User: The target is a sugar phosphate isomerase/epimerase from the TACK group.

Target sequence: MVRFSICNEMFQGWPLEKVFSYVSELGYHGVEIAPFTLADSVTEISKRQREEILEQAKSYGIDIVGIHWILVKPEGLHITHPDPDIRRRTEEYIKRLVEFCGDLEARIIVFGSPKQRNVLPGISYERAWNYAKEIFRRCSEYAEDYGVIICIEPLSRDQTNFINNAEEAIKLIEDVNHPNFRLILDVRSMSKEERSIPDTIRRSRKYLAHFHANDDNGLGPGFGSVDWYAVARALKEINYNGYASVEVFDFSLGAEYIASKSLENLRKFFSLKEGE

Starting minibinder: RRRRRFSSDASNDSDVEFIRWLLEWLRFYPQYKYGEGGPYGNSSSSSISSAKAELEELIEKVEELLEEAENSGNAEEAYDQVDDFLEDFYRRRR

Co-folded model of the target and the binder:
């Protein structure tokens, strides 16, 4: 059975405990955290602070599902940069993110990070691919000890020039060849691919570990023109039992409205009753 | 295999945004690598001073090319010049 979570960054200015309390009251099962909302670097978040976050989530019956927007801070991180010092610094930070997830009992790291994976001028796509492959292999080996899965997110060409569709992401997963390196699919990004969203989901059966729920307009699920009933059906067909995690790019309608309406819509698409 | 390259069409806003992103990186990296407090910031090597100066000159060139791309829409030539420069820069320092 698919469970529902929501990404915290739309709740601008809210302490994390307030997010847990509010989304629990609405009926969400989990929260996905953008680390930059807590600190410039996860290394600034002490063990005691991590314990407090976990206890707060537990007190409201909320799972901490995972993290995303992981490399927007600190500055200067990039996995395909031609300078090995930049790549090493980035790899070391990803390992700190793995530890952070482990401490929060979170299982998922979403690797979107379009600006931190762009292929720079002056290097070939093949070289960038090999740099990414090796960082992901080593980081996935590290992540296994923490029960963490690193998920590569295919992103549309308006966001990045590296890994722009599910087929390409799957090829990278196969090249890395580690059980803790898997796939996330994002509805908005899939809506820009030539292949239909339901077909993309079906072809991803063996690789899919996380799912971001939104719509073709960057708002919540059901706010745009994506056939969400077909999306839900495809996820059921592949026996996906992870999270559908609400991630929006446009907060203008207000976080409370987006959170409430998104959950209502998801329950309808998956044919769930309130409170299930 | 195929290098990413800019569209020859002015309507491709993503190419302009890529140049803006590249400028962010070019403004960061020379200071990180060669600036005061960085790994090479206290070096008296002429090759390190030259590397920083080359990248700073590239920033000015990319700023000029961005303006031209925004006005004329011809970003492909700008990309090729920057790509050739950086390819040569990295090769000399491998």
């Amino acid at each position: 059975m698919v469970r529902f979570s929501i990404c915290n960054e739309m709740f601008q200015g809210w302490p994390l405990e307030k997010v847990f309390s509010y989304v629990s009251e609405l009926g969400y099962h989990g929260v996905e955290i953008a680390p930059f909302t807590l600190a410039d670097s996860v290394t600034e978040i002490s063990k005691r602070q991590r314990e407090e976050i976990l206890e707060q989530a537990k007190s409201y019956g909320i799972d901490i599902v995972g993290i995303h927007w992981i490399l927007v801070k600190p500055e200067g991180l990039h996995i395909t940069h031609p300078d090995p010092d930049i790549r090493r610094r980035t790899e070391e930070y990803i390992k700190r993110l793995v530890e952070f997830c482990g401490d929060l009992e979170a299982r998922i790291i979403v690797f979107g990070s379009p600006k931190q994976r762009n292929v720079l001028p002056g290097i070939s796509y093949e070289r960038a691919w090999n740099y990414a492959k090796e960082i992901f292999r080593r980081c996935s080996e590290y992540a296994e000890d923490y029960g963490v899965i690193i998920c590569i997110e295919p992103l549309s060409r308006d966001q990045t020039n590296f890994i722009n569709n599910a087929e390409e992401a799957i090829k990278l997963i196969e090249d890395v060849n580690h059980p803790n390196f898997r796939l996330i699919l994002d509805v908005r990004s899939m809506s820009k691919e030539e292949r239909s969203i339901p077909d993309t989901i079906r072809r991803s059966r063996k690789y899919l570990a996380h799912f971001h729920a939104n719509d073709d307009n960057g708002l919540g699920p059901g706010f745009g023109s994506v056939d969400w009933y077909a999306v839900a059906r495809a996820l059921k067909e592949i026996n996906y039992n992870g999270y559908a995690s609400v991630e929006v790019f446009d907060f203008s309608l207000g976080a409370e409205y987006i959170a409430s309406k998104s959950l209502e819509n998801l329950r309808k698409f998956f044919s769930l009753k309130e409170g299930e | 295999r195929r290098r990413r390259r800019f569209s020859s069409d002015a309507s491709n806003d993503s190419d302009v945004e890529f140049i803006r992103w590249l400028l962010e990186w070019l403004r960061f990296y020379p200071q990180y690598k060669y600036g005061e407090g960085g790994p090479y910031g206290n070096s008296s090597s002429s090759s390190i001073s030259s590397a920083k100066a080359e990248l700073e000159e590239l920033i000015e060139k990319v700023e000029e090319l961005l303006e031209e791309a925004e006005n004329s829409g011809n970003a492909e030539e700008a990309y090729d010049q920057v790509d050739d420069f950086l390819e040569d820069f990295y090769r000399r320092r491998r």

Expert: All structures and binding effects here are computed predictions, not experimental findings.

User: In which direction do the binder changes R4K and Y90E push binding?

Expert: Sharply downward, in the prediction. Y90, on helix 3, rests against target P82, G122 and I123, while loop residue R4 only grazes target N161. The variant has no reliable bound position. Losing the aromatic ring is the likelier cause, though the changes are not separated.

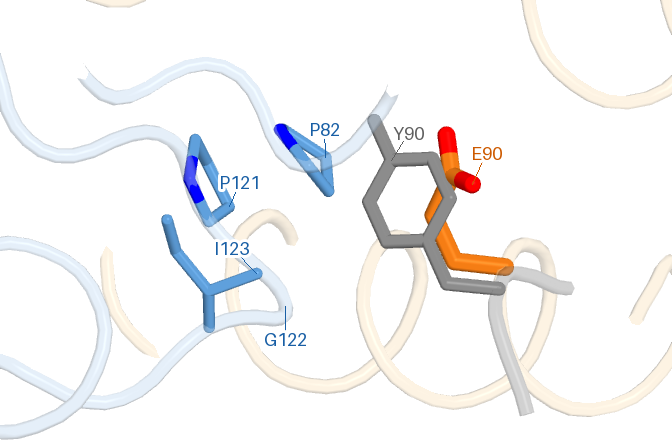
Y90E on the earlier pose, with the old side chain gray, the new one orange, and target P82, P121, G122 and I123 blue. In every panel, a dashed line is a polar contact in that particular model; the discussion ignores those that don't recur across predictions.

User: Could Y29F with E87D boost affinity?

Expert: No, predicted binding falls steeply, and the pose becomes uncertain. Y29, on helix 1, lies against target H81, D83 and I86 and hydrogen-bonds to that aspartate. Phenylalanine lacks the necessary hydroxyl, but shortening E87, which touches target G122, may also matter.

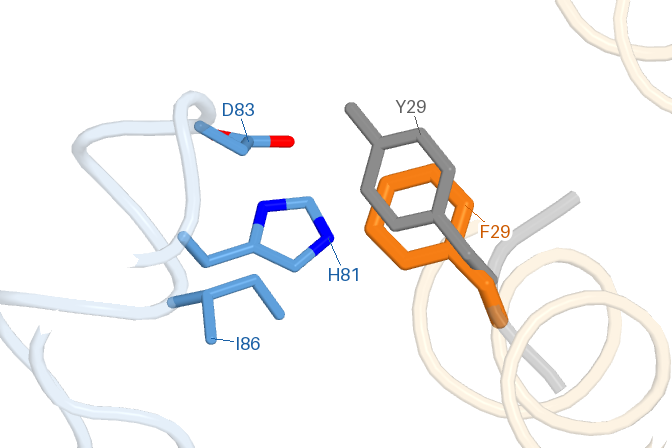
Y29F beside target H81, D83 and I86.

User: What's the verdict on Q31K with Y32V?

Expert: Unfavorable: much weaker predicted binding, with no dependable pose. On helix 1, Q31 has no lasting contact, whereas Y32 leans on target I86 and R89. Valine may be too short to reach them.

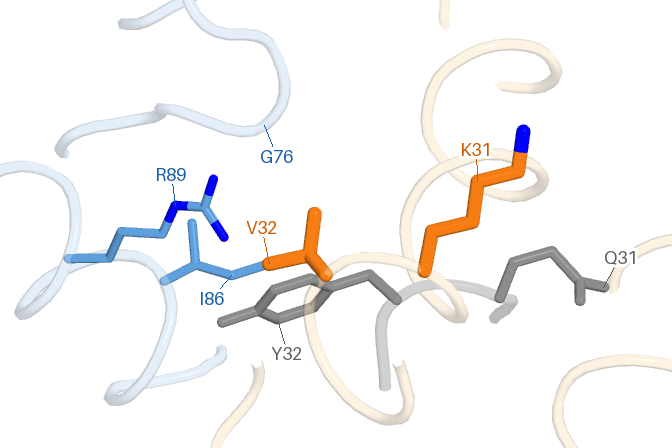
Y32V and Q31K near target G76, I86 and R89.

User: Is F28K with Y90R beneficial, detrimental or neutral?

Expert: Strongly detrimental, as modelled. F28 covers target E75 and G76, and Y90 covers the patch around target P82. Flexible, charged chains probably replace these flat rings poorly, and the binder cannot be confidently placed.

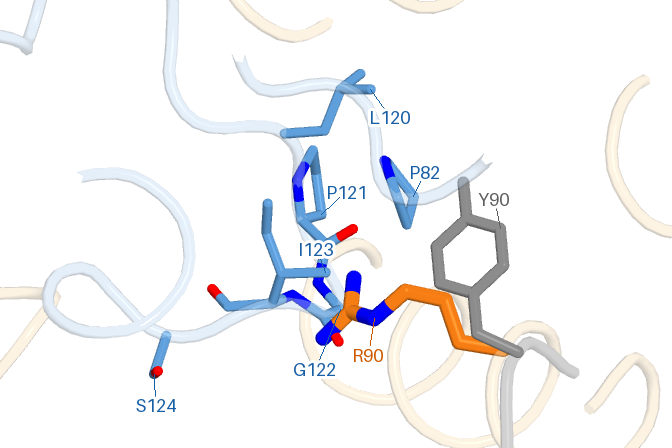
Y90R on the earlier pose, with target P82 and L120 through S124.

User: Which way do W25T and F28E move binding?

Expert: Far downward, by prediction, leaving no clear pose. W25, on helix 1, spans target G76, H78, H81 and I86. Both changes remove rings, and E28 might also repel target E75, so neither can be blamed alone.

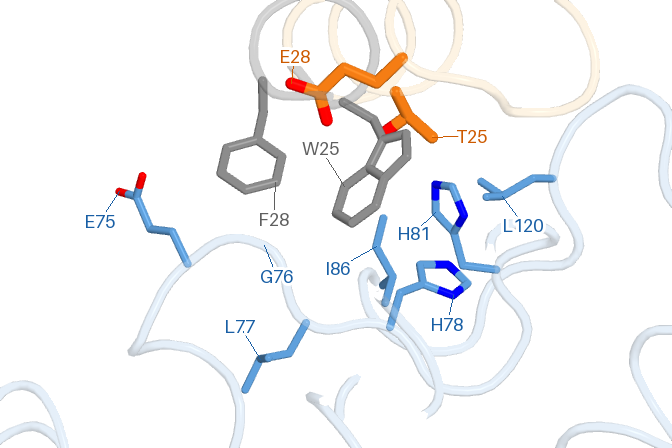
W25T and F28E amid target E75, G76, H78, H81 and I86.

User: Could S46P with Y90W strengthen binding?

Expert: Yes, predicted binding improves, and both changes enter the best design so far. Position 46, on helix 2, has no steady contact either way. W90 keeps target P82 and G122 and trades target I123 for H81, suggesting that a larger ring bridges these loops better. An indirect effect of P46 remains possible.

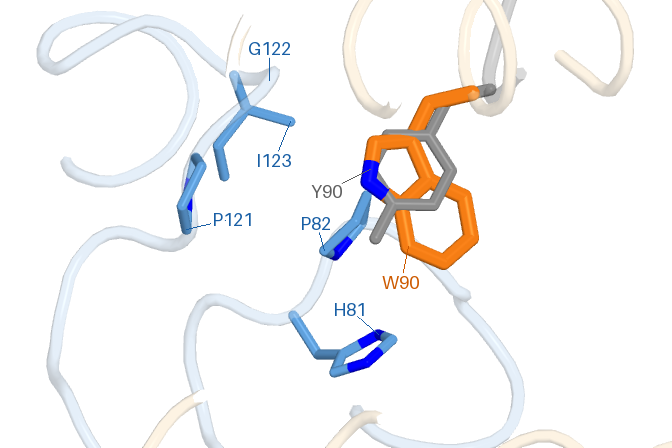
Y90W with target H81, P82, P121, G122 and I123.

User: How do R2T and F18L fare on that design?

Expert: Unfavorably: computed binding is far weaker and the pose unresolved. Loop residue R2 only brushes target S124, but F18, on helix 1, sits against target N118 and P121. Aromatic rings stack well on proline, which leucine may not reproduce.

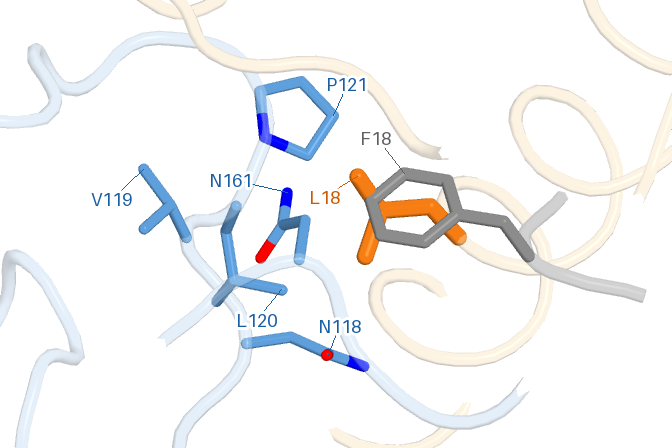
F18L near target N118, V119, L120, P121 and N161.

User: Which label fits R2Y with E87I?

Expert: Detrimental, in the prediction. Y2 loses the faint touch on target S124, while I87 meets target G122 just as E87 does. These contacts do not explain the decline.

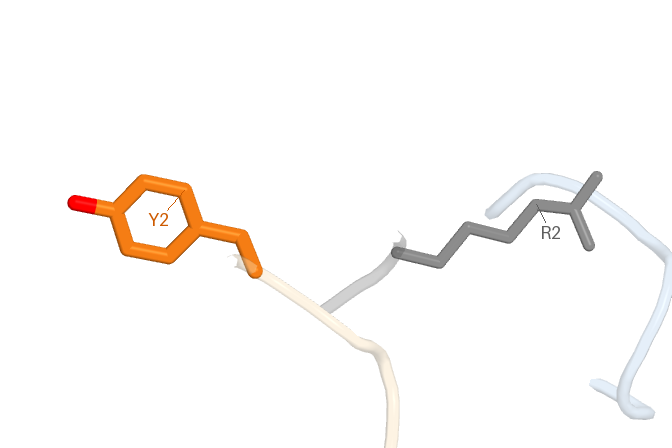
R2Y with the old binder laid onto the new pose and no target residue close enough to draw.

User: Where do R2K and Y29H take binding?

Expert: Steeply downward, as computed, with no trustworthy pose. K2 preserves a peripheral charge, so suspicion falls on H29, which may be too short to keep tyrosine's hydrogen bond to target D83.

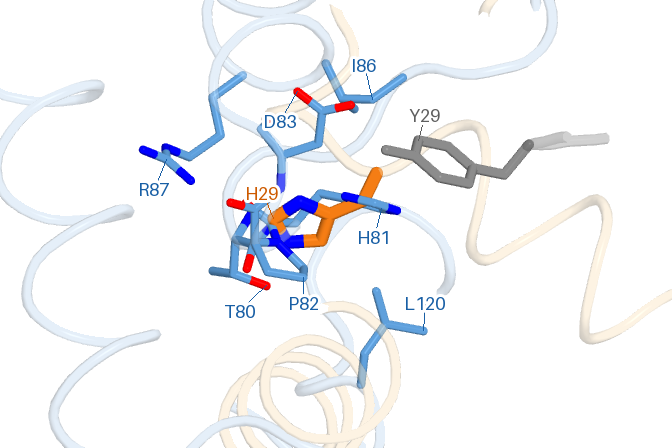
Y29H on the earlier pose, near target H81, P82, D83 and I86.

User: Could S7P with R94L raise affinity?

Expert: Yes, it is expected to, and both changes join the best design so far. The terminal R94 sits near target R127, a like charge; L94 instead nestles against target P82 and D83. Less repulsion and new packing plausibly help. Position 7 skims target R157 either way, and binder F6 loses target T160, so a contribution from that altered loop cannot be excluded.

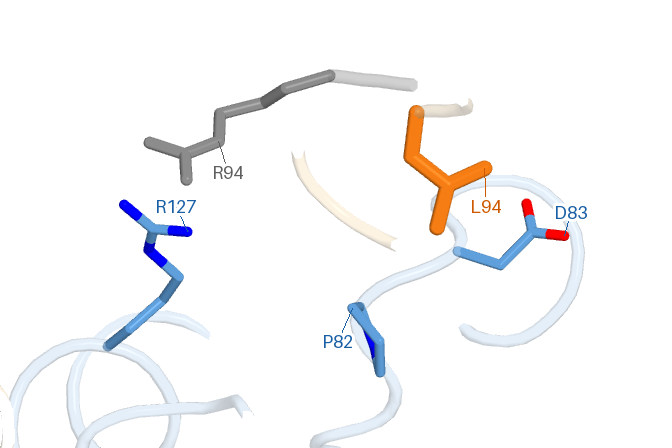
R94L with target P82, D83 and R127.

User: What's the verdict on W21N with L86F?

Expert: Unfavorable: far weaker modelled binding. W21, on helix 1, contacts target K115, N118 and L120 and hydrogen-bonds to that lysine's backbone. N21 keeps only the lysine packing and bonds to the backbone of target Q159 instead. Position 86 stays on target P121, which binder L26 now reaches, while binder F18 leaves that proline and gains target N161. Both lost tryptophan surface and crowding by F86 could contribute.

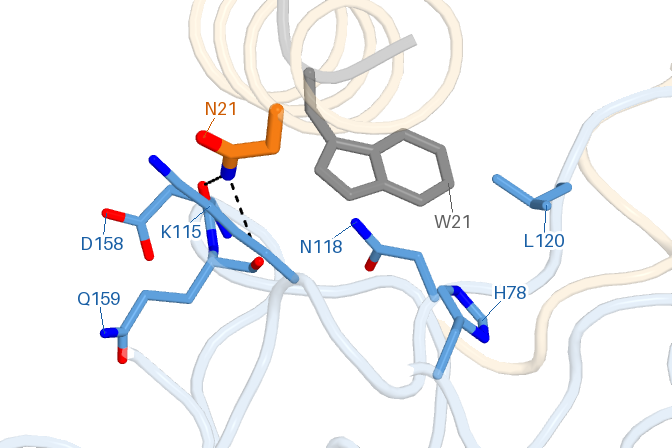
W21N among target K115, N118, L120 and Q159.

User: Is D9P with L22A beneficial, detrimental or neutral?

Expert: Detrimental, by prediction. Loop position 9 has no stable contact before or after. A22 still touches target P121, but binder F18 shifts from that proline to target N161, and W21 loses its hydrogen bond. Leucine's bulk may hold these neighbors in place, although P9 could also disturb them.

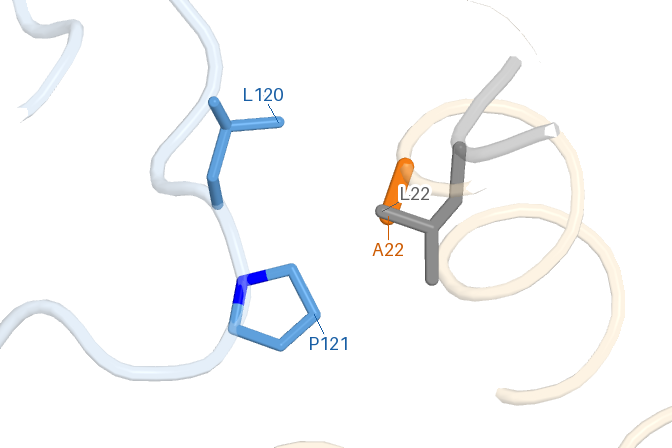
L22A beside target L120 and P121.

User: In which direction do W25T and Q31R push binding?

Expert: Neither; predicted binding stays about level, and the changes are not kept. T25 gives up tryptophan's broad contacts and touches target L120, while R31 gains a salt bridge to target E75 and binder W21 reaches target H78. These gains may offset the loss. W25T is therefore tolerable in some settings, which points toward F28E in the earlier pairing, though the backgrounds differ.

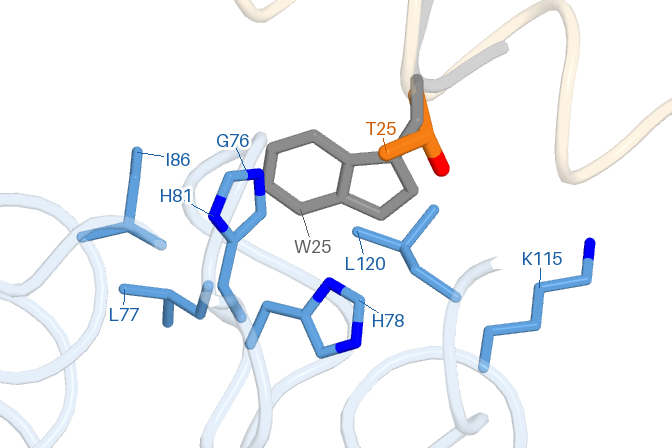
W25T with target G76, H78, H81, I86 and L120.

User: Could W25R with L94R improve binding?

Expert: No, computed binding drops greatly, and no convincing pose remains. R94 undoes the leucine that meets target P82 and D83, while R25 puts a charge where a ring lies between target H78, H81 and I86. Either could hurt.

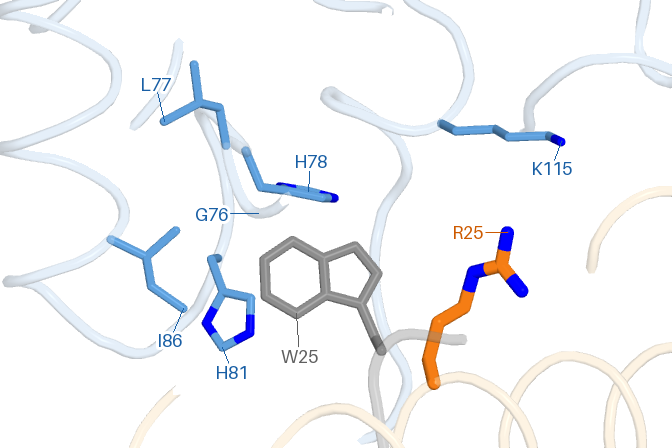
W25R near target G76, H78, H81, I86 and K115.

User: What's the verdict on R5M with K33N?

Expert: Unfavorable: much weaker predicted binding, without a settled pose. Loop residue R5 hardly meets target N161, but K33, on helix 1, forms salt bridges with target D83 and D85. Neutral asparagine cannot supply these, which probably matters more.

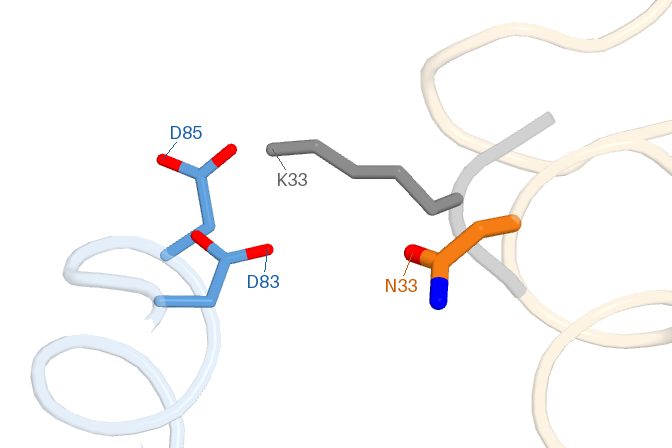
K33N on the earlier pose, beside target D83 and D85.

User: Which label suits E24K with Y29R?

Expert: Heavily detrimental, as modelled, with the placement in doubt. E24 lightly touches target K115, which lysine might repel. R29 could in principle pair with target D83, but it sacrifices the ring against target H81 and I86.

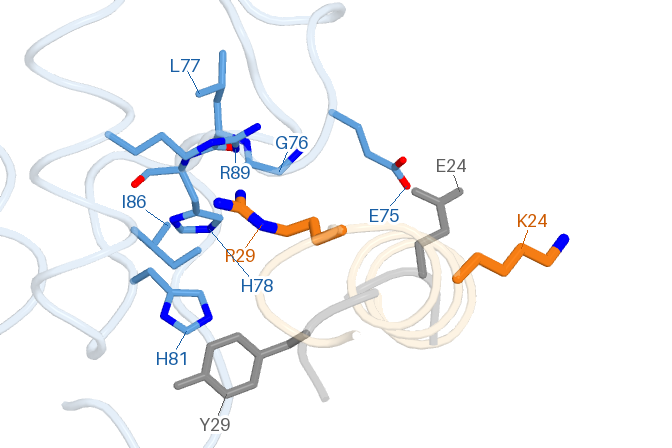
Y29R and E24K on the earlier pose, near target E75, H78, H81, I86 and R89.

User: Which way do K33Q and Y79L send binding?

Expert: Far downward, in the prediction. Q33 replaces the salt bridges with a hydrogen bond to target D83, and L79, on helix 3, loses tyrosine's contact with target P121. Binder Y32 gains a hydrogen bond to target R89, apparently too little to compensate.

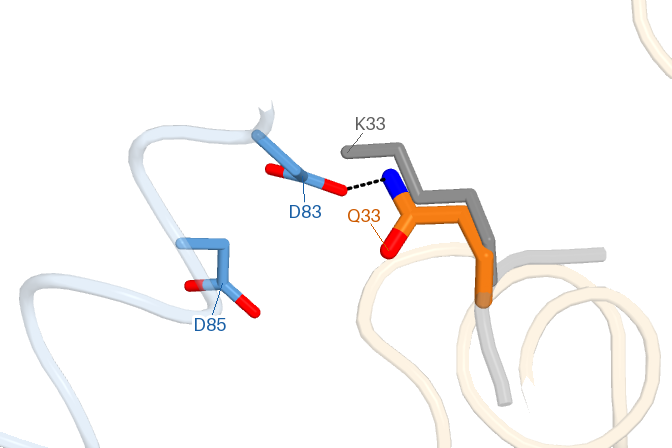
K33Q with target D83 and D85.

User: Which design is best overall, and what does this target want?

Expert: The best carries S7P, S46P, Y90W and R94L. It is predicted to bind far better than the start, with a confidently modelled interface.

Final sequence: RRRRRFPSDASNDSDVEFIRWLLEWLRFYPQYKYGEGGPYGNSSSPSISSAKAELEELIEKVEELLEEAENSGNAEEAYDQVDDFLEDFWRRRL

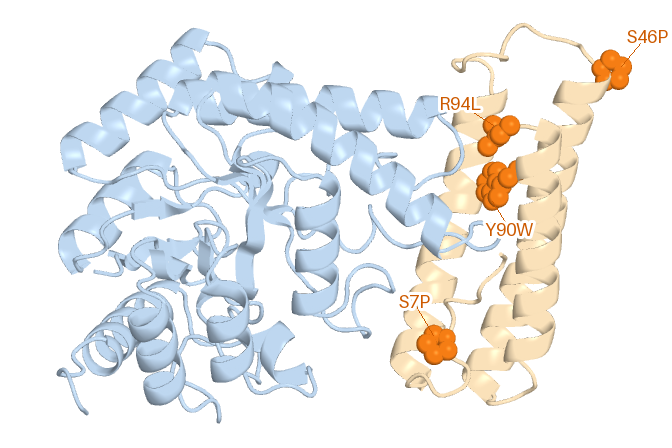
The final complex, with the target pale blue, the binder pale orange and side chains that differ from the start as orange spheres.

The predictions favor an aromatic face on helix 1: F18 and W21 along the target's K115 to P121 stretch, F28 on target E75 and G76, and Y32 on target I86 and R89. They also favor Y29 hydrogen-bonding to target D83, and a positive K33 pairing with target D83 and D85. W25 packs broadly, though threonine is tolerated alongside R31.

Target P121 is best enclosed by binder F18, L22, Y79, V82, D83 and L86. Around target P82, the preferred design has a large aromatic at binder position 90 and an uncharged, hydrophobic residue at 94.

The predictions generally disfavor shrinking the interface aromatics or replacing them with charges, neutralizing K33, and placing a positive charge near target R127. Because every variant pairs changes, these preferences for individual positions remain inferences.